Designing a minibinder for a Nocardioides CBS domain-containing protein

A tryptophan on one of the target's helices, with its broad, flat ring, is the landmark of this site. The target is a CBS domain-containing protein from Nocardioides, possibly just one domain of it, and the binder is a 64-residue minibinder with two helices joined by a loop.

Target sequence: MPPIQIDESTTHGDAVEFGGGRLARAPGEATVADAMVQRPKLLPSTATVLDVRDFFRDDHVHAALVVDGDRLLAVIEPDDLESDDLEAGEDGPARAMGTLLGRTVAPYADLWTIWRWMTSNGRRRMAVIEDGRCVGLLCLKRSGRGFCSDAGVRARALAR

Starting binder: MSKEERKLENFIRNMTMFVNEMEQIAKDDSLSPDEKEFAIEQYLIIMVDLAKNFIELMKEEMKR

Predicted starting complex, target first:
């Protein structure tokens, strides 16, 4: 008896590109680790609010990851800087801003499922953590149709 | 708003977002029943982890 074949042409039309040309068309096809940027830019635990503001002056940057070694302390998004209730001044610690809640994913999480959630909720960056350690950054392109790859990041830097 | 109230508001917002997405998955006629089940399980795993982290955060705040 031949094995049952899944007809991938009958899944849905929503798909996300990753890894320099691969597609995930349904749950179960890829993981977050398959699509994450492995060497995201990081801020040290001594970073200040001013350092975060400087970090976001690059309009390709949509999340700031504050670490102690490889331990992730905080994920900061641009809207966190626009809060009227910021307690710290410009010299205050960046690690006290932002939050980890709702801004992290595991590397083994399903890529399509996370992509669906990110696009539905307007999120473009998720820190990838394993046992509290930052292992990458999941970066959704502005189009919402693909994740930034390490090769894509390098190509963008060369074109500038 | 206090730090504790802000943390609770953020937790509620994130849990609400996952519940809403699970509802959208359940209604997505382009997905097979097995695909729906797998995706919903993925969201539930994330929500459990989020809830555990929030509970630990509140326990630490209560010690202060």

That landmark is the target's Trp117, which shares a helix with Trp112, Thr113 and Arg116. Target loops bearing Pro27, Asp85 and Leu101 lie around it. Every structure here is computed, and every change in binding is a prediction rather than a measurement. Each variant is made from the running best, initially the starting binder, and compared with it. Edits always refer to binder positions.

1. Q: How would you tag the K3N, L31V variant: better, worse or tie? A: Worse, by a wide predicted margin. Lys3, on the binder's first helix, only grazes the target's Glu87, while Leu31, in its loop, rests against the target's Pro27 and Trp112. The model cannot place the variant reliably. A shorter valine may fail to reach those rings, but neither edit is tested alone, and both are dropped.

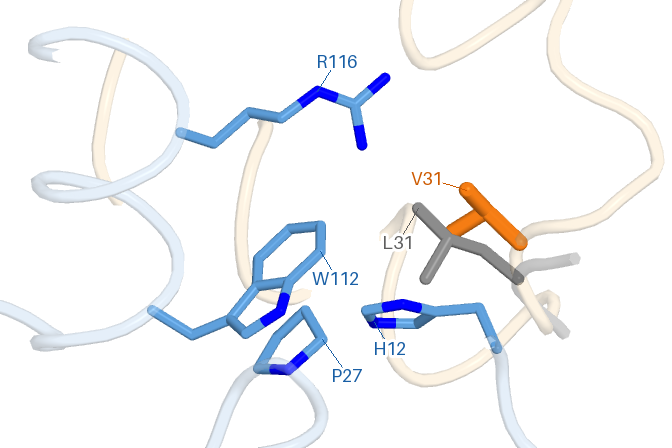
L31V near target Pro27 and Trp112, with the variant laid onto the earlier design's pose; in close-ups the old side chain is gray, the new one orange and target residues blue. Only one of the repeated predictions is pictured each time, with dashes for its possible hydrogen bonds; some don't hold up in repeat predictions, and the text doesn't count them.

2. Q: Does M17V with F38W leave the binder better or worse than the running best? A: Much worse, the model predicts. Met17, on the first helix, lies against the target's Asn121, and Phe38, on the second, covers the target's Pro27, Gly28 and Asp110. No dependable arrangement emerges for the variant. Tryptophan may be too bulky there, or valine may suit the helix poorly. Neither is kept.

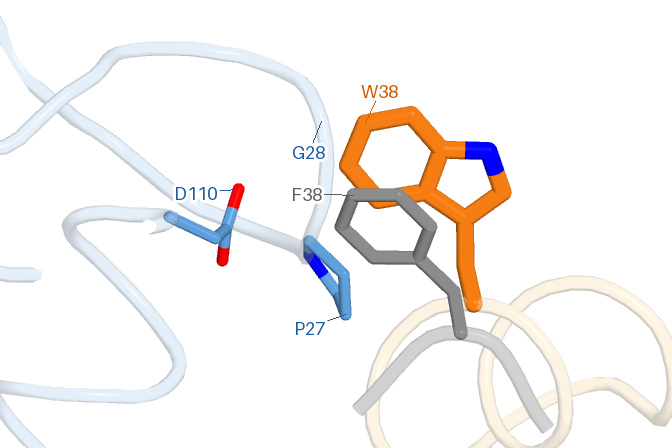
F38W beside target Pro27, Gly28 and Asp110.

3. Q: What is the binding consequence of N10I with Y43D? A: Greatly reduced predicted binding. Asn10, on the first helix, brushes the target's Thr99 and Leu101. Tyr43, on the second, leans on the target's Thr113 and Trp117 and hydrogen-bonds to the Thr113 backbone. The variant's position is uncertain, but burying a charged aspartate in place of that ring would plausibly be costly. Both edits are discarded.

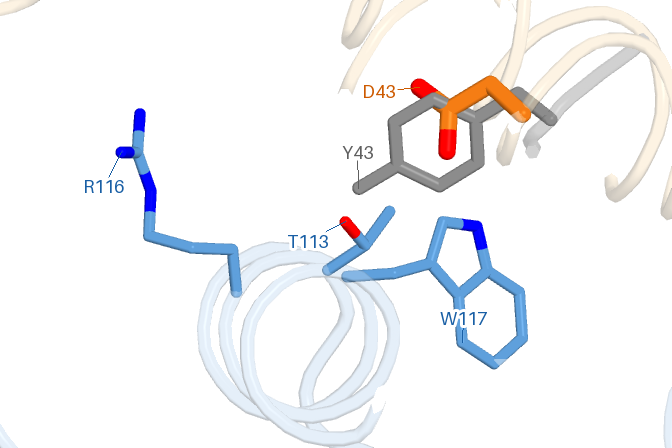
Y43D with target Thr113, Arg116 and Trp117.

4. Q: Would the Y43L, I46L variant bind the target more weakly or more strongly? A: More strongly, the model expects. Leu43 gives up the tyrosine's hydrogen bond yet still meets the target's Thr113 and Trp117, suggesting that nonpolar cover is enough here. Further along the second helix, Ile46 only skims the target's Ile114, whereas Leu46 settles against Val105. Binder Ala39 also gains Thr113, while Ile25 loses Trp112 and Arg116. Both edits enter the running best, with the credit undivided.

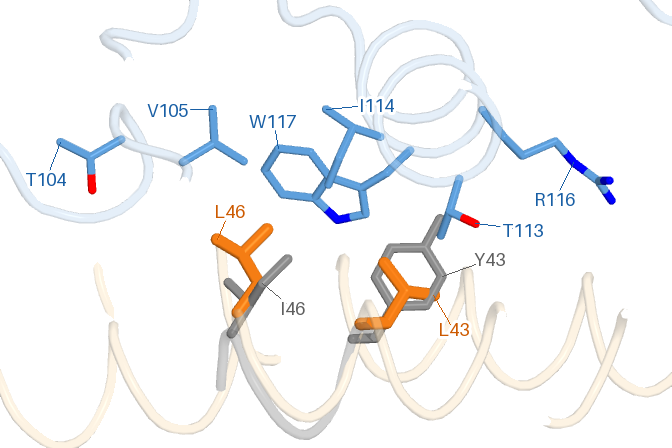
Y43L and I46L among target Val105, Thr113, Ile114 and Trp117.

5. Q: What is your call on R6K with Q42M: keep, cut or indifferent? A: Cut; predicted binding worsens sharply. Arg6, on the first helix, forms a salt bridge with the target's Asp85. Gln42, on the second, touches the target's Asp110 and Thr113 and hydrogen-bonds to the Asp110 backbone. Lysine keeps the charge with less reach, and methionine cannot donate that bond. With no trustworthy model of the complex, the cause stays open.

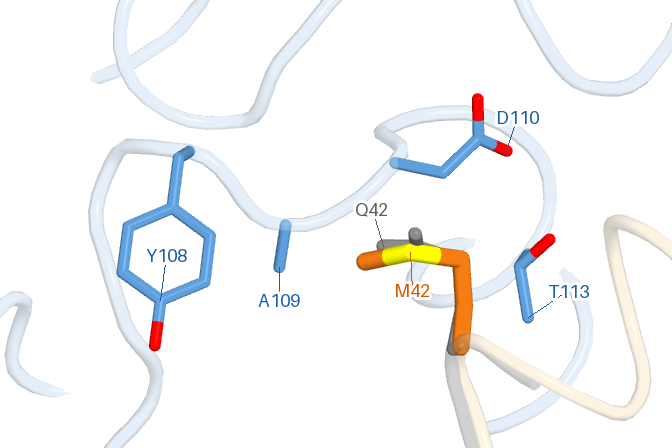
Q42M near target Asp110 and Thr113.

6. Q: Which tag fits F38R: better, worse or tie? A: Worse, and heavily so in the prediction. Arg38 still reaches the target's Pro27 and Gly28 but loses Asp110, despite their opposite charges. Binder Ile25 regains Trp112 and Arg116, which does not make up the difference. This lone edit suggests that the patch prefers a flat, nonpolar ring to a flexible, charged chain. Phe38 stays.

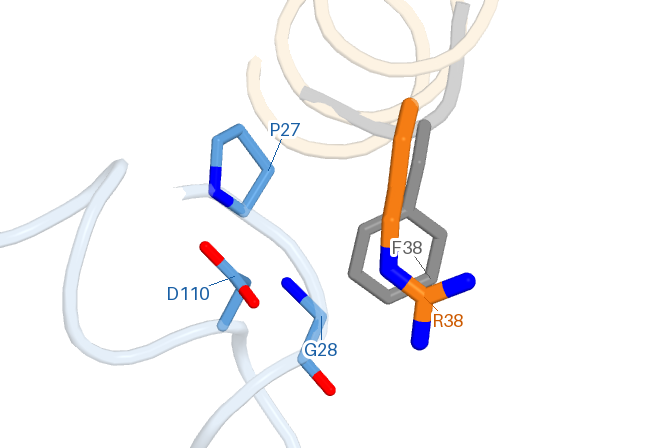
F38R against target Pro27, Gly28 and Asp110.

7. Q: Does S30H leave the binder better or worse than the running best? A: Neither; predicted binding looks about equal. Ser30, in the binder's loop, has only a glancing contact with the target's His12, and histidine finds no lasting partner. Binder Ile25 picks up Trp112 without evident benefit. Position 30 seems peripheral, and the edit is left behind.

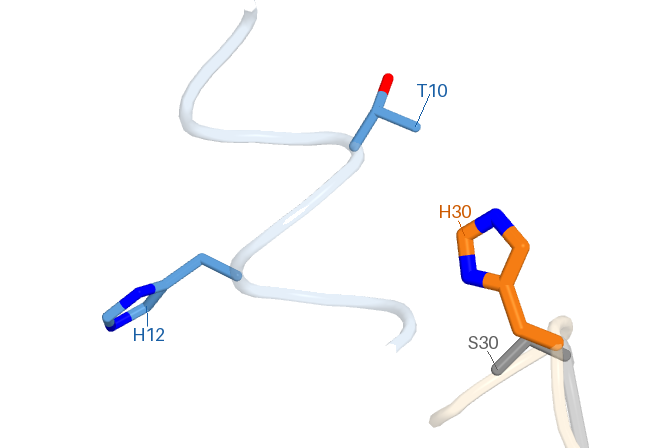
S30H near target Thr10 and His12.

8. Q: How would you summarise the effect of F54M on binding? A: Essentially unaltered, as modelled. Phenylalanine and methionine at this second-helix position both lie against the target's Leu101. A leucine offers plain hydrocarbon surface, so either greasy side chain can apparently serve. The running best retains Phe54.

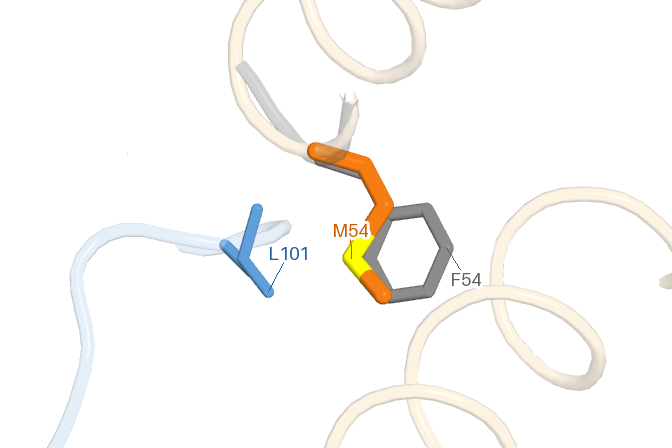
F54M beside target Leu101.

9. Q: Would N10Q with N14V bind more weakly than the running best, or more strongly? A: More strongly, according to the prediction. In the running best, Asn10 hydrogen-bonds to the backbone of the target's Leu101; the longer Gln10 keeps that bond and adds close contact with Thr99 and Leu101. One turn along, Asn14 scarcely meets the target, while Val14 sits on its Gly102, where the lack of a side chain probably leaves room. Binder Met17 gains Trp117 and Ile25 gains Trp112, though Ala39 loses Thr113. The pair is carried forward.

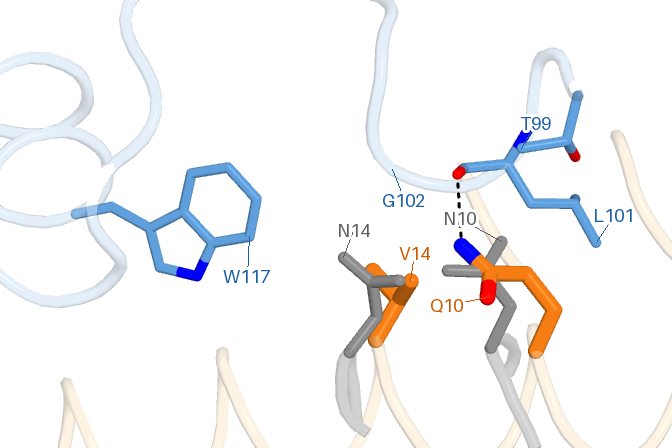
N14V and N10Q with target Thr99, Leu101, Gly102 and Trp117.

10. Q: Keep, cut or indifferent: what about I25M with L31N? A: Cut; computed binding falls steeply. Met25, late in the first helix, touches the target's Trp112 just as isoleucine does. Asn31 also keeps Trp112 but lets go of Pro27. A small polar amide is a poor match for a proline ring, so the loop edit is the likelier cause, though it is not isolated.

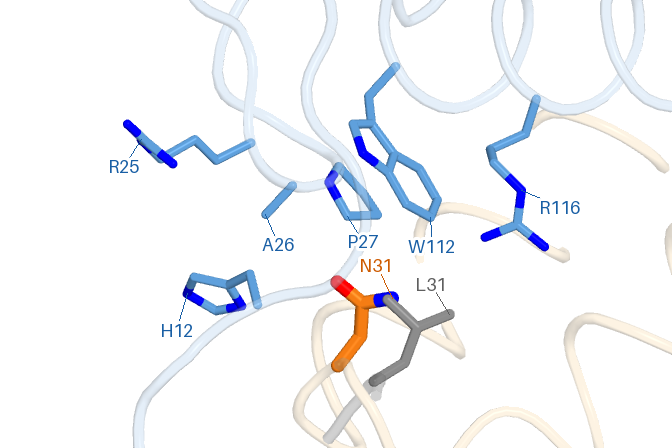
L31N near target Pro27 and Trp112.

11. Q: Is the F38L, L43Q variant better, worse or a tie? A: Worse, in the model's estimate. Leu38 holds the target's Pro27 but no longer covers Gly28 or Asp110, and Gln43 holds Thr113 but leaves Trp117. Binder Ile25 and Glu35 lose their contacts with Trp112 and Pro27, and Gln42 loses its hydrogen bond. Both edits seem to thin the nonpolar cover, and neither is adopted.

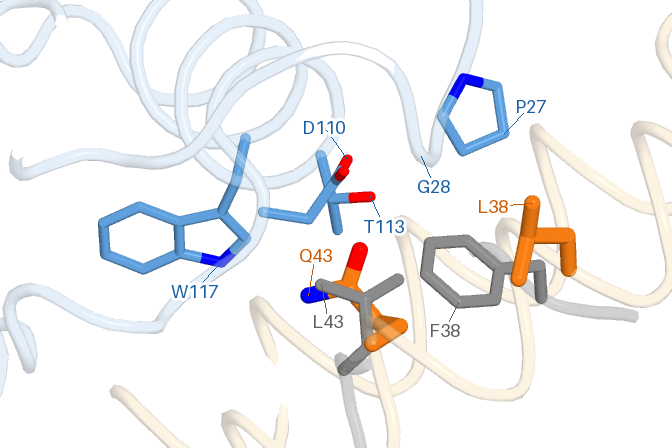
F38L and L43Q with target Pro27, Gly28, Asp110, Thr113 and Trp117.

12. Q: Does S30M with L43W leave the binder better or worse off? A: Far worse, by prediction. Ser30 here just grazes the target's Asp14, while Leu43 fits against its Thr113 and Trp117. The model finds no convincing placement for the variant. Since position 30 tolerates histidine, crowding by tryptophan at 43 is the more natural suspect, although tyrosine does fit there. Both edits are rejected.

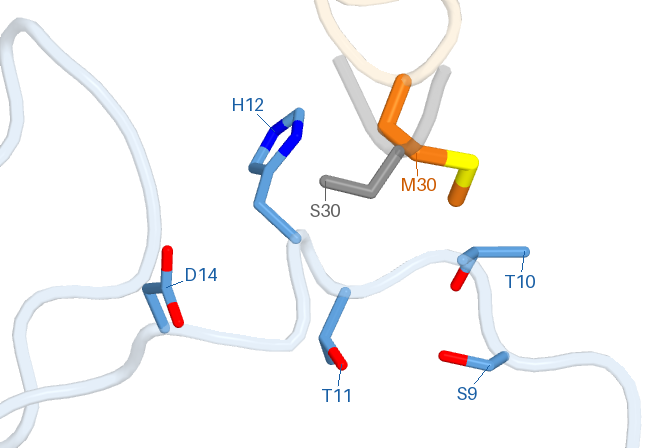
S30M near target Thr10, His12 and Asp14.

13. Q: What does K7E do to binding? A: It enhances predicted binding. Lysine and glutamate at this first-helix position both make only faint contact with the target's Leu101, so the contacts do not explain the gain. Reversing the charge might ease repulsion with the binder's own Lys3 and Arg6, but that is conjecture. Glu7 joins the running best.

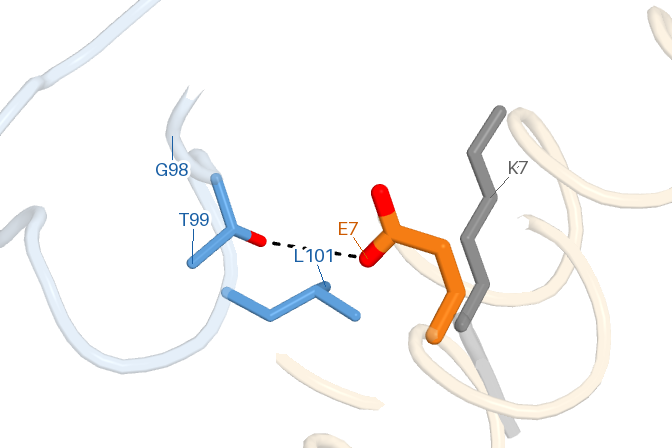
K7E beside target Gly98, Thr99 and Leu101.

14. Q: Would the R6Y, D28L variant bind more weakly or more strongly? A: More weakly, the model expects. Tyr6 trades the salt bridge with the target's Asp85 for contact with Thr99. In the binder's loop, Leu28 gives up the aspartate's salt bridge with the target's Arg116 and hardly reaches anything. Binder Gln10 loses Thr99 and its hydrogen bond, and Ile25 loses Trp112, though Leu46 gains Ile114. The new nonpolar contacts apparently cannot replace the charge pairs, so Arg6 and Asp28 remain.

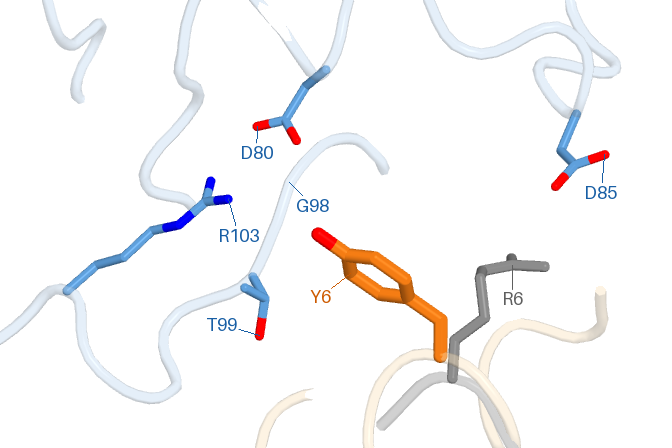
R6Y with target Asp85, Gly98 and Thr99.

15. Q: What is your call on M17S with N53L: keep, cut or indifferent? A: Keep; predicted binding improves. Met17 lies against the target's Trp117 and Asn121, whereas the small Ser17 hydrogen-bonds to Trp117. On the second helix, Asn53 is at the fringe of the target's Leu101 and Thr104, and Leu53 nestles against Leu100 and Leu101, a natural hydrophobic match. Binder Lys3 and Asp49 gain hydrogen bonds to the Gly98 backbone and Tyr108 respectively, and Leu46 meets Ile114, while Val14 loses Trp117. Either edit could drive the gain, and both go forward.

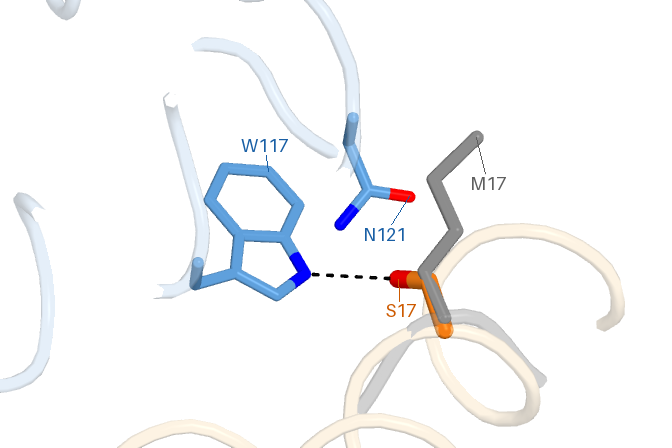
M17S near target Trp117 and Asn121.

16. Q: How would you tag Q42S with L57V: better, worse or tie? A: A predicted tie. Ser42 keeps the target's Thr113 but loses Asp110, hydrogen bond included. Val57, late in the second helix, draws back from the target's Leu101, while binder Glu35 gains Ala26. The Gln42 bond thus looks dispensable, making its loss a doubtful explanation for variant 5. The running best is unchanged.

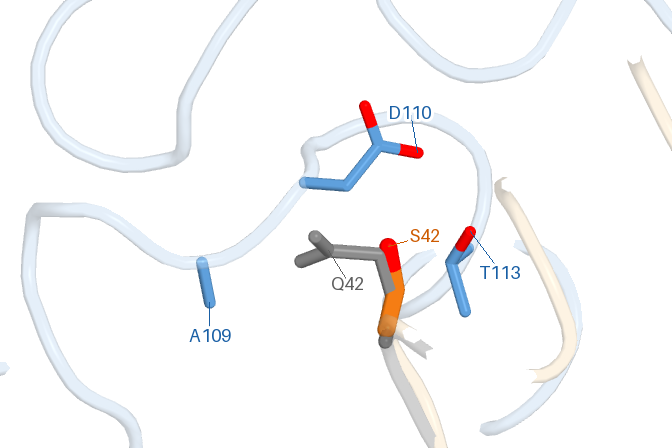
Q42S beside target Ala109, Asp110 and Thr113.

17. Q: Does I25Q with D28W leave the binder better or worse than the running best? A: Much worse, as computed. Ile25 rests on the target's Trp112 and Arg116, and Asp28 pairs with that arginine's charge. The variant cannot be positioned with any assurance. Making one residue polar and the other bulky and neutral plausibly spoils both interactions, so neither edit survives.

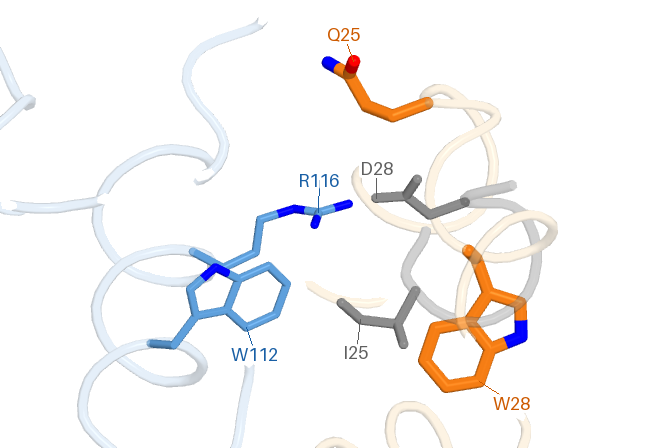
I25Q and D28W by target Trp112 and Arg116, with the variant laid onto the earlier design's pose.

18. Q: What is the binding consequence of K63R? A: Practically unaltered predicted binding. At the tip of the second helix, neither lysine nor arginine engages the target persistently, and the charge is the same. Binder Lys3 loses its hydrogen bond to the target's Gly98, seemingly at little cost. Lys63 stays.

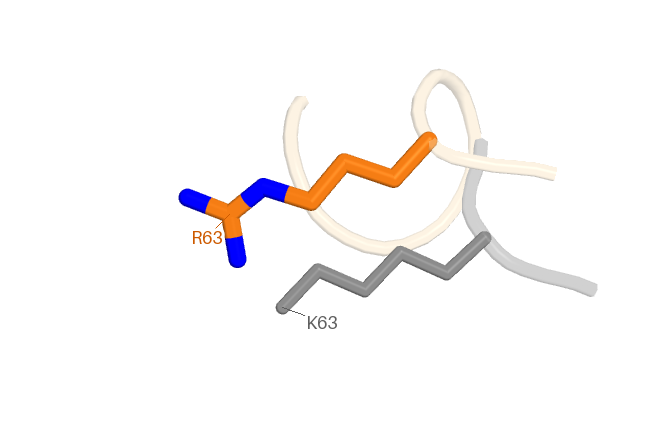
K63R, with no target residue close enough to be drawn.

19. Q: Would L46I with F54M bind more weakly or more strongly? A: Probably neither; the predictions are roughly equal. Ile46 touches the target's Ala109 where Leu46 touches Ile114, and Met54 again meets Leu101. Both positions appear to accept similar nonpolar side chains, which hints that Y43L matters more than I46L in variant 4. Neither edit is taken up.

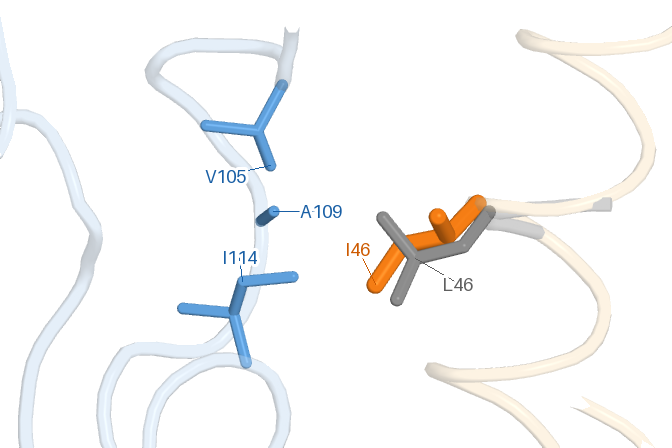
L46I among target Val105, Ala109 and Ile114.

The overall best is variant 15, carrying K7E, N10Q, N14V, M17S, Y43L, I46L and N53L. It is predicted to bind far better than the starting binder, and the model is confident of its interface.

Final binder: MSKEERELEQFIRVMTSFVNEMEQIAKDDSLSPDEKEFAIEQLLILMVDLAKLFIELMKEEMKR

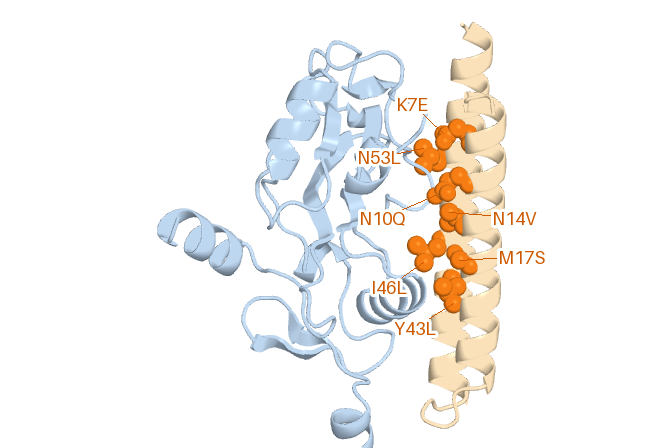
The whole final complex, with the target pale blue, the binder pale orange and side chains that differ from the start as orange spheres.

So what does this target want? The predictions favor nonpolar cover over its exposed rings. Binder Phe38 lies over the target's Pro27 and Gly28, and Ile25 and Leu31 meet Trp112. Leu43 sits against Thr113, with Leu46 on Ile114, while Phe18 and the hydrogen-bonding Ser17 attend to Trp117.

Around the target's Leu101 loop, the predictions favor a hydrophobic cluster of binder Leu50, Leu53, Phe54 and Leu57, with Val14 on Gly102 and Gln10 bonding to the backbone. Glutamate is preferred to lysine at position 7, and in the final model it hydrogen-bonds to the target's Thr99. The favored designs also keep their complementary charges: binder Arg6 facing Asp85, and Glu21 and Asp28 facing Arg116.

The clearest thing to avoid is arginine at 38, the only unfavorable edit tested alone. Paired edits also argue, less firmly, against other replacements for Phe38, against aspartate, glutamine or tryptophan at 43, against shortening Leu31 or making it or Ile25 polar, and against removing the salt bridges. Conservative changes at 46, 54 and 63 leave predicted binding about where it is.